Designing a nanobody against cobalt-precorrin 5A hydrolase

This site on cobalt-precorrin 5A hydrolase, from Phyllobacteriaceae, sets a binder a mixed chemical problem. A strand rich in isoleucine and valine offers greasy side chains along with polar backbone groups, and beside it lie several arginines and a few acidic residues. A binder has to cover the nonpolar surface while making up for the water it strips from the polar groups. All structures and binding effects here are computed estimates that only experiments could confirm.

The target sequence, which may be one domain of the enzyme, is: MIVAGIGSRKGVSREQVLGAINTALGVHDLDIARLDALATGKLKQHEDAIFQAGRQLRRAIIIVGDAELAEAGKRARTHSELSLEATGAPSLSEAAALAAAGPGSRLLGPRIVREAVTCAIAISGDKA

The starting nanobody is: QVQLQESGGGLVMTGGSLRLSCAVSGRIDDAMLMAWFRQAPGKEREFVSGMWWGSGITYSADSVKDRFTISRDKTKNTVYLQMNSLKPEDTAVYYCAAAANPYGRGDFNADEFDYWGQGTQVTVSS

Residues are numbered sequentially along each chain, not by an antibody scheme. At the start, the nanobody's CDR2 loop lies against the target's Ala60 to Val64, Ala99 and Ala100. CDR3 meets the stretch from Gln45 to Ile61, and CDR1 touches Met1. Each mutant makes one change to the best design so far and is compared with it.

1. For the I57T mutant, predicted affinity falls steeply relative to the starting design. The binder's Ile57, in CDR2, rests against the target's Val64 and Ala99, and with threonine there is no reliable binding pose. Threonine keeps the branched shape but is shorter and carries a hydroxyl, so this patch probably needs a fully nonpolar partner.

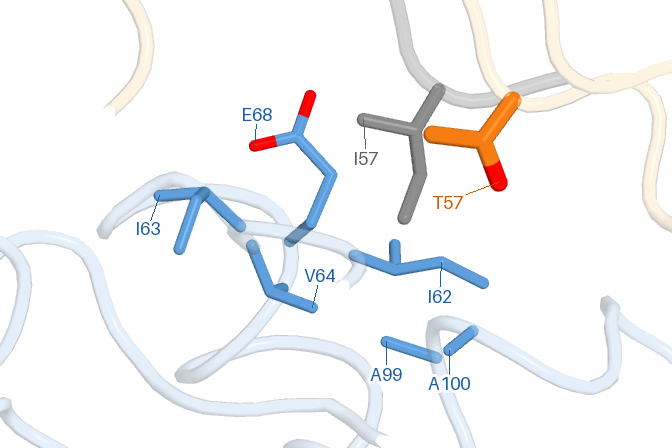
The I57T change near the target's Val64 and Ala99, with the old side chain gray, the new one orange and target residues blue. These views use one predicted model apiece and draw its polar contacts as dashes; the text counts only contacts that most of the models share.

2. I'd call R105E a heavy loser for predicted binding. Arg105, in CDR3, forms a salt bridge with the target's Asp48, hydrogen bonds to its Gln45 backbone and leans on its Phe51. The mutant cannot be placed with confidence. Glutamate might have suited the target's nearby Arg55, but losing the salt bridge and facing Asp48 with a like charge seems to matter more.

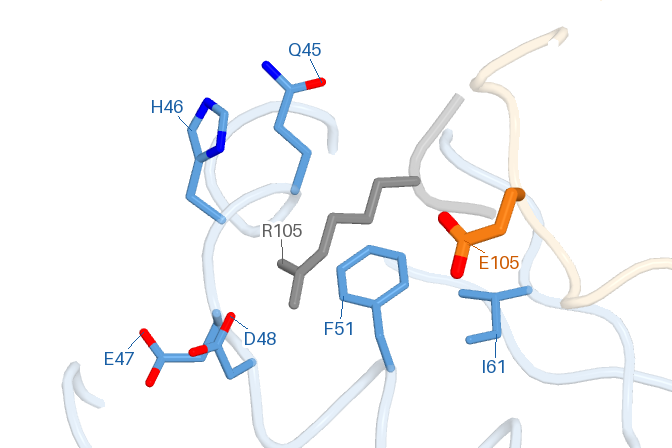
R105E laid onto the earlier design's pose, with the target's Gln45, Asp48 and Phe51.

3. After S55H, the binder is expected to show a large loss in affinity. Its Ser55, in CDR2, sits against the target's Ala100, whereas the histidine mutant settles into no dependable pose. A likely reading is that there is too little room here for a ring.

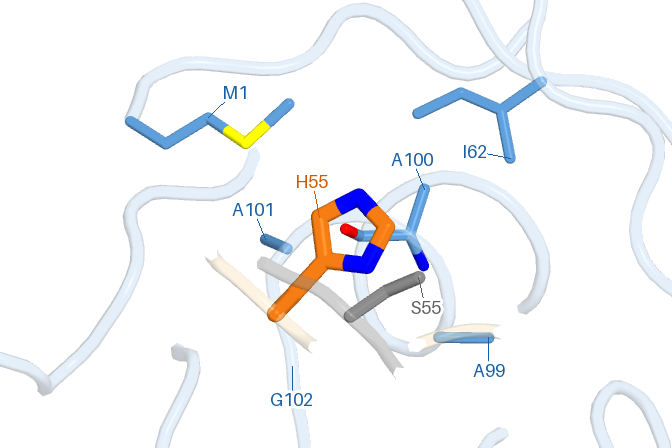
S55H beside the target's Met1, Ala99 and Ala100.

4. The Y103R mutant's predicted affinity increases. In CDR3, Tyr103 lies along the target's Arg55, Arg58 and Arg59; arginine keeps these contacts and also reaches Ile61. Charge alone would argue against this change, but arginine has a long hydrocarbon stem and a flat end that can stack with other arginines, so reach and fit may outweigh repulsion. Y103R is carried forward into the best design so far.

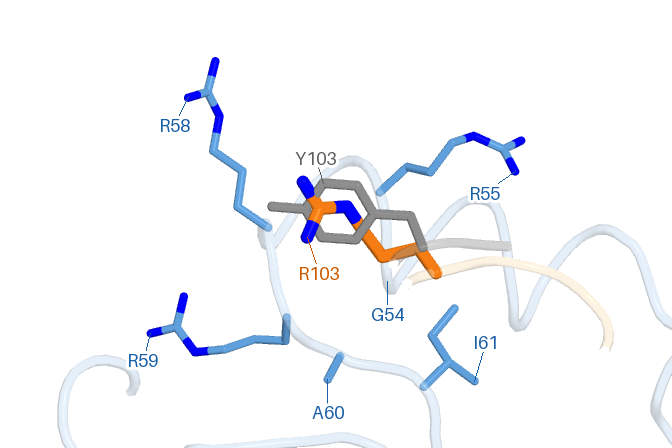
Y103R among the target's Arg55, Arg58, Arg59 and Ile61.

5. Binding after G104Y is predicted to be much weaker. The binder's Gly104, in CDR3, only grazes the target's Phe51 and Ile63. Tyrosine makes firmer contact with Ile63, but the binder's Trp52 loses the target's Ile61, and its Arg105 loses the Gln45 hydrogen bond and its close fit against Asp48. The ring apparently gains its contact by disturbing others.

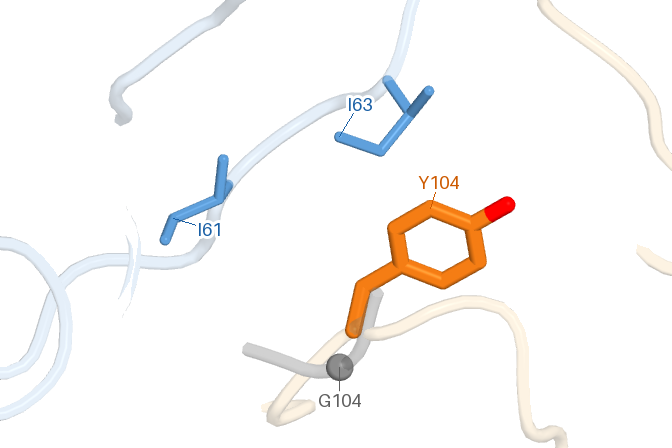
G104Y with the target's Ile61 and Ile63.

6. For the D30A mutant, computed affinity drops sharply. Asp30, in CDR1, touches the target's Met1. With alanine the nanobody takes a different pose, in which this position just brushes the target's Asn22 and Gly26. The aspartate may help hold the orientation, although the Met1 contact alone does not explain so large an effect.

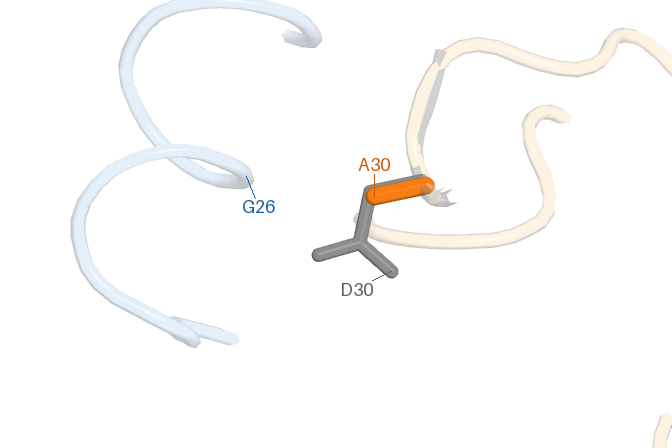
D30A and the target's Gly26, with the old binder laid onto the new pose.

7. I'd rate P102G a major loser for predicted binding. The backbone of Pro102, in CDR3, hydrogen bonds to the backbone of the target's Ile61. Glycine loses that bond and stays only loosely near Ala60 and Ile61. It has the backbone atoms needed, so its flexibility is the likely trouble, making the loop costlier to hold in place.

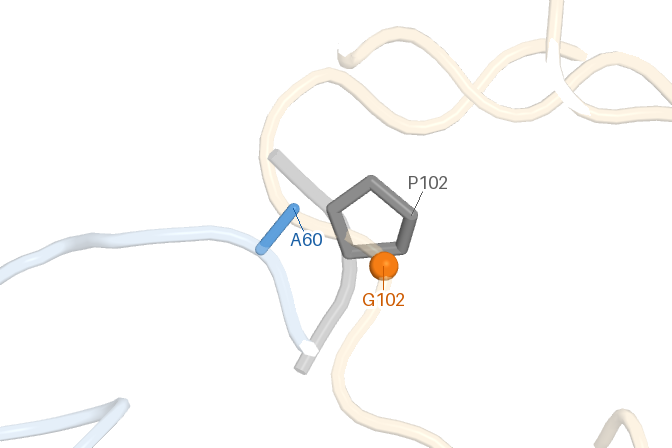
P102G next to the target's Ala60.

8. After P102F, the binder should show a predicted gain in affinity over the best design so far. Phenylalanine keeps the backbone hydrogen bond to the target's Ile61. The neighboring Arg103 gains contact with the target's Gly54 and Ala60, while Arg105 gives up its hydrogen bond to Gln45. The ring adds no clear contact of its own, so it may act by shaping the loop, restraining the backbone more than glycine can. P102F is kept alongside Y103R.

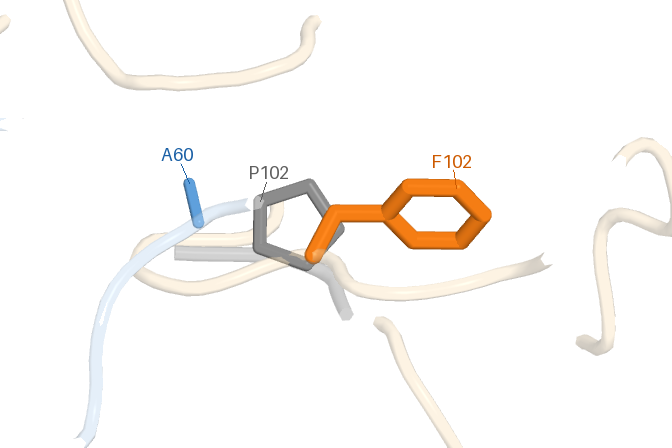
P102F, shown with the target's Ala60.

9. The R105S mutant's modelled affinity decreases. The binder's Arg105 now touches the target's Gln45, Asp48 and Phe51 and still makes the salt bridge; serine retains only Phe51. The binder's Arg103 also loses Ala60 and a hydrogen bond to the target's Arg59 backbone. Together with R105E, this suggests that a long cation is worth having here despite the target's nearby Arg55.

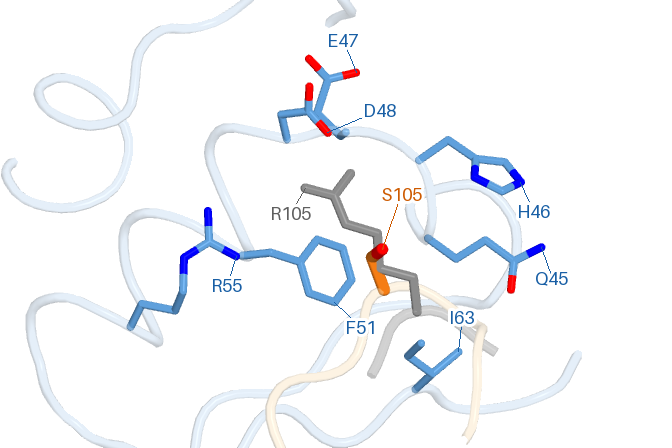
R105S facing the target's Gln45, Asp48, Phe51 and Arg55.

10. Binding after N101D is predicted to be about the same. Asparagine and aspartate at this CDR3 position both skim the target's Arg58, Arg59 and Ala60. An acid near arginines looks attractive, but no salt bridge forms, perhaps because the contact is too loose. The best design so far keeps Asn101.

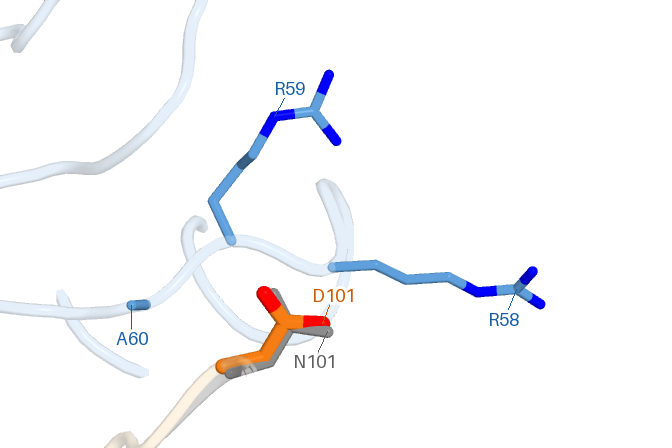
N101D near the target's Arg58, Arg59 and Ala60.

11. For the Y59Q mutant, expected affinity falls a long way. The binder's Tyr59, in CDR2, hydrogen bonds to the backbone of the target's Ile63, while glutamine makes no lasting contact. Glutamine can form hydrogen bonds too, but it is shorter and more flexible, and probably cannot hold its polar group in the same place.

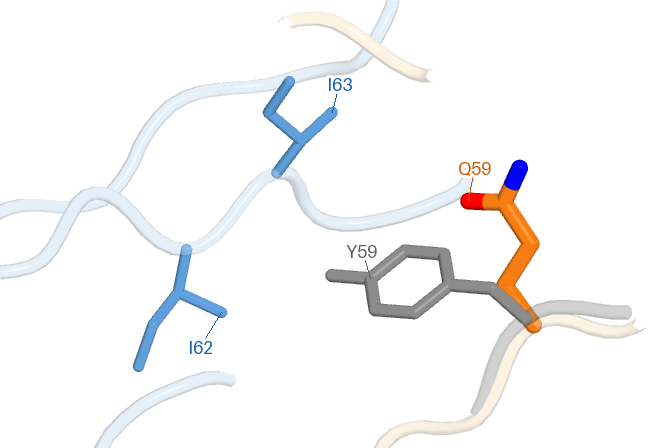
Y59Q alongside the target's Ile62 and Ile63.

12. I'd count W52M a loser for predicted binding. Trp52, in CDR2, covers the target's Ala60, Ile61 and Ile62, and methionine reaches only Ile62. The binder's Arg103 also trades the target's Gly54 and Ala60 for contact with Arg58, including a hydrogen bond to its backbone. Methionine is nonpolar but seems too narrow to replace the broad indole.

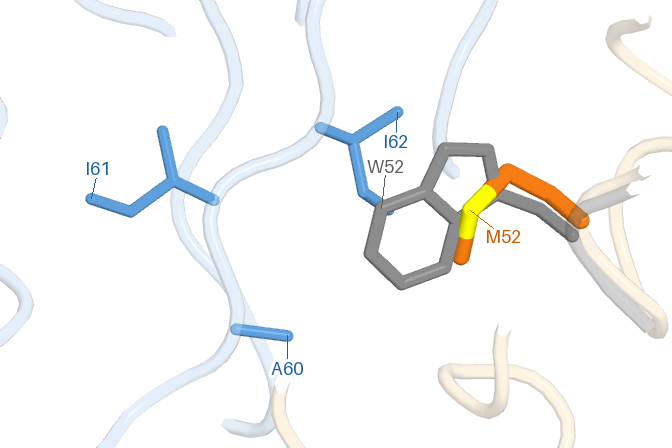
W52M against the target's Ala60, Ile61 and Ile62.

13. After W52F, the binder is expected to lose a great deal of affinity. The pose shifts, and phenylalanine meets the target's Gly19 and Asn22 in place of Ala60 to Ile62. The binder's Ile57 loses Val64, and its Arg103 no longer rests against Arg59. Aromatic character is apparently not enough without tryptophan's size and shape, though the contacts do not say why methionine fares less badly.

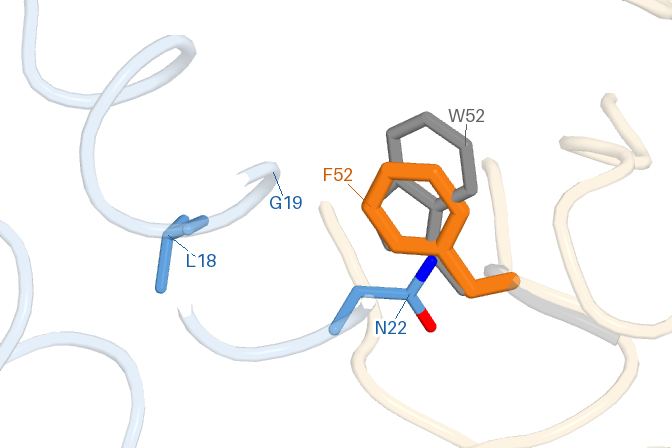
W52F with the target's Leu18, Gly19 and Asn22, the old binder laid onto the new pose.

14. The Y59F mutant's predicted affinity decreases greatly. Removing just the hydroxyl from the binder's Tyr59 ends the hydrogen bond to the target's Ile63. The nanobody adopts another pose, with phenylalanine making only glancing contact with the target's Gln56. Read with Y59Q, this suggests that the site needs both the hydroxyl and the ring that positions it.

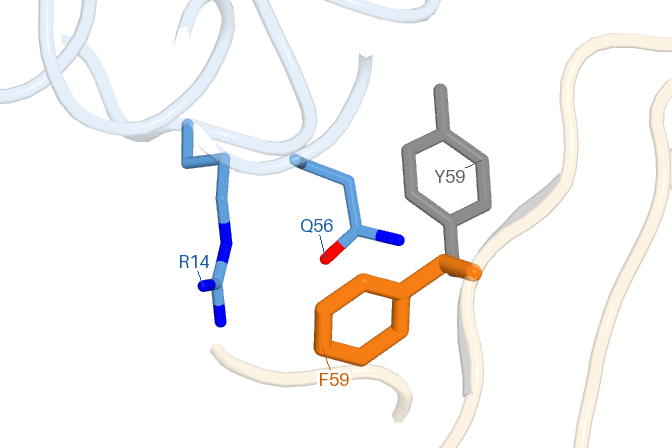
Y59F with the target's Arg14 and Gln56, the old binder laid onto the new pose.

15. Binding after R103E is computed to be far weaker. The binder's Arg103 spans the target's Gly54, Arg55, Arg59, Ala60 and Ile61 and hydrogen bonds to the Arg59 backbone. Glutamate gains a salt bridge with Arg55 but otherwise keeps only Ile61. As with Y103R, broad coverage seems to count for more than complementary charge, and glutamate cannot donate the lost hydrogen bond.

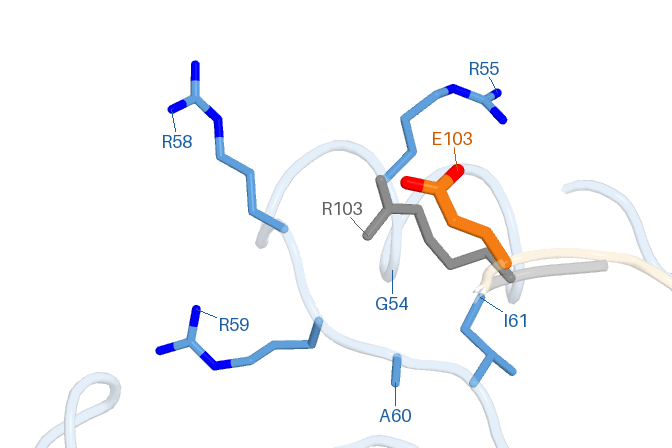
R103E amid the target's Gly54, Arg55, Arg59, Ala60 and Ile61.

16. For the G104K mutant, predicted affinity falls. Where glycine grazes the target's Phe51 and Ile63, lysine grazes only Phe51. The binder's Arg105 regains its hydrogen bond to Gln45, and its Arg103 picks up Arg58 but loses Gly54 and Arg59, hydrogen bond included. Like tyrosine, lysine unsettles its neighbors, so the loop may depend on glycine's small size or backbone freedom.

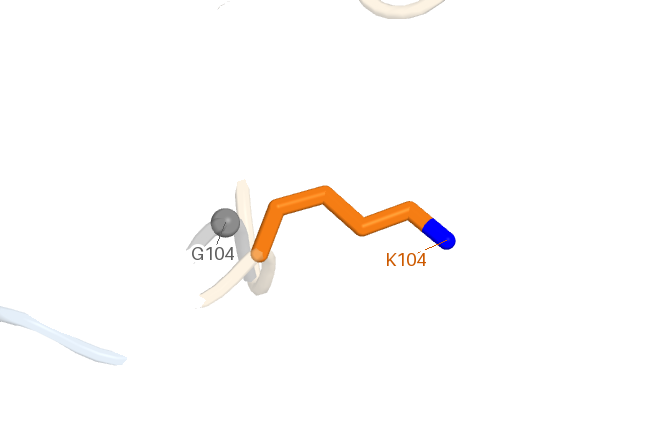
G104K, with no target residue close enough to be drawn.

17. I'd call S55T a loser for predicted binding. Threonine keeps serine's contact with the target's Ala100 and adds Met1, and the binder's Arg105 is no longer close to the like-charged Arg55. However, the binder's Ile57 comes away from the target's Val64 and Ala99. As S55H also suggests, space seems tight, and even one extra methyl may displace a more valuable contact.

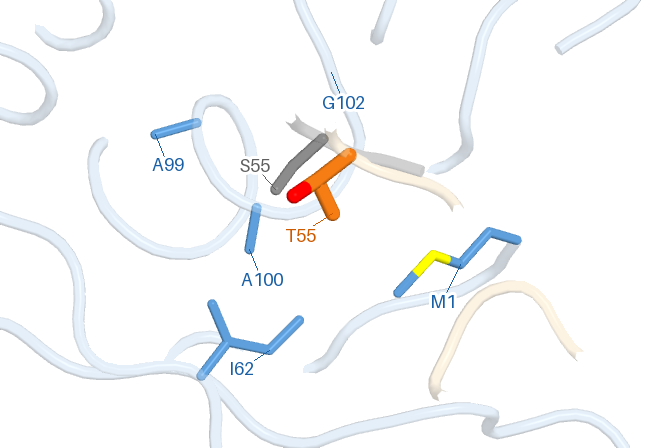
S55T near the target's Met1, Ala99 and Ala100.

The best design overall is Y103R/P102F, which has a confidently modelled interface and is predicted to bind far better than the starting nanobody.

Its sequence is: QVQLQESGGGLVMTGGSLRLSCAVSGRIDDAMLMAWFRQAPGKEREFVSGMWWGSGITYSADSVKDRFTISRDKTKNTVYLQMNSLKPEDTAVYYCAAAANFRGRGDFNADEFDYWGQGTQVTVSS

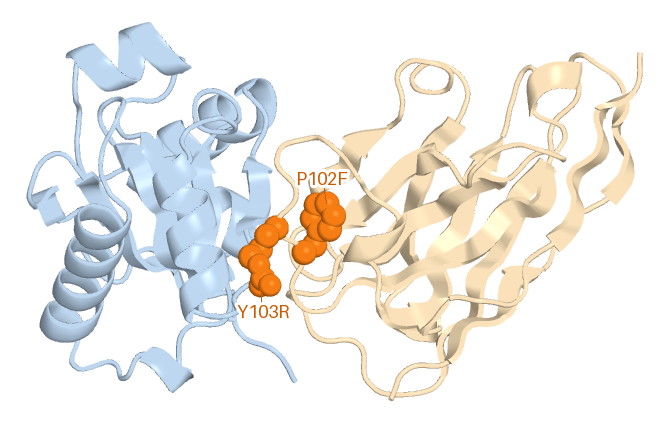
The whole final complex, with the target pale blue, the binder pale orange and the side chains changed by Y103R/P102F as orange spheres.

Along the target's strand, the predictions favor both nonpolar cover and backbone hydrogen bonds. The binder's broad Trp52 covers Ala60 to Ile62, its Ile57 meets Val64 and Ala99, and its Tyr59 holds a hydroxyl to the Ile63 backbone. Binder position 102 bonds to Ile61 through its backbone and does best with phenylalanine among the residues tried.

On the charged side, the predictions favor arginine at binder position 103, for its reach across the target's Gly54 to Ile61, and at 105, for the salt bridge with Asp48. They also favor keeping the binder's Asp30, its small Ser55 and its Gly104, while position 101 accepts asparagine or aspartate. They disfavor added bulk at 55 or 104, smaller substitutes at 52, 57 or 59, glycine at 102 and glutamate at 103 or 105. Despite the target's many arginines, none of the added acidic side chains improves predicted binding.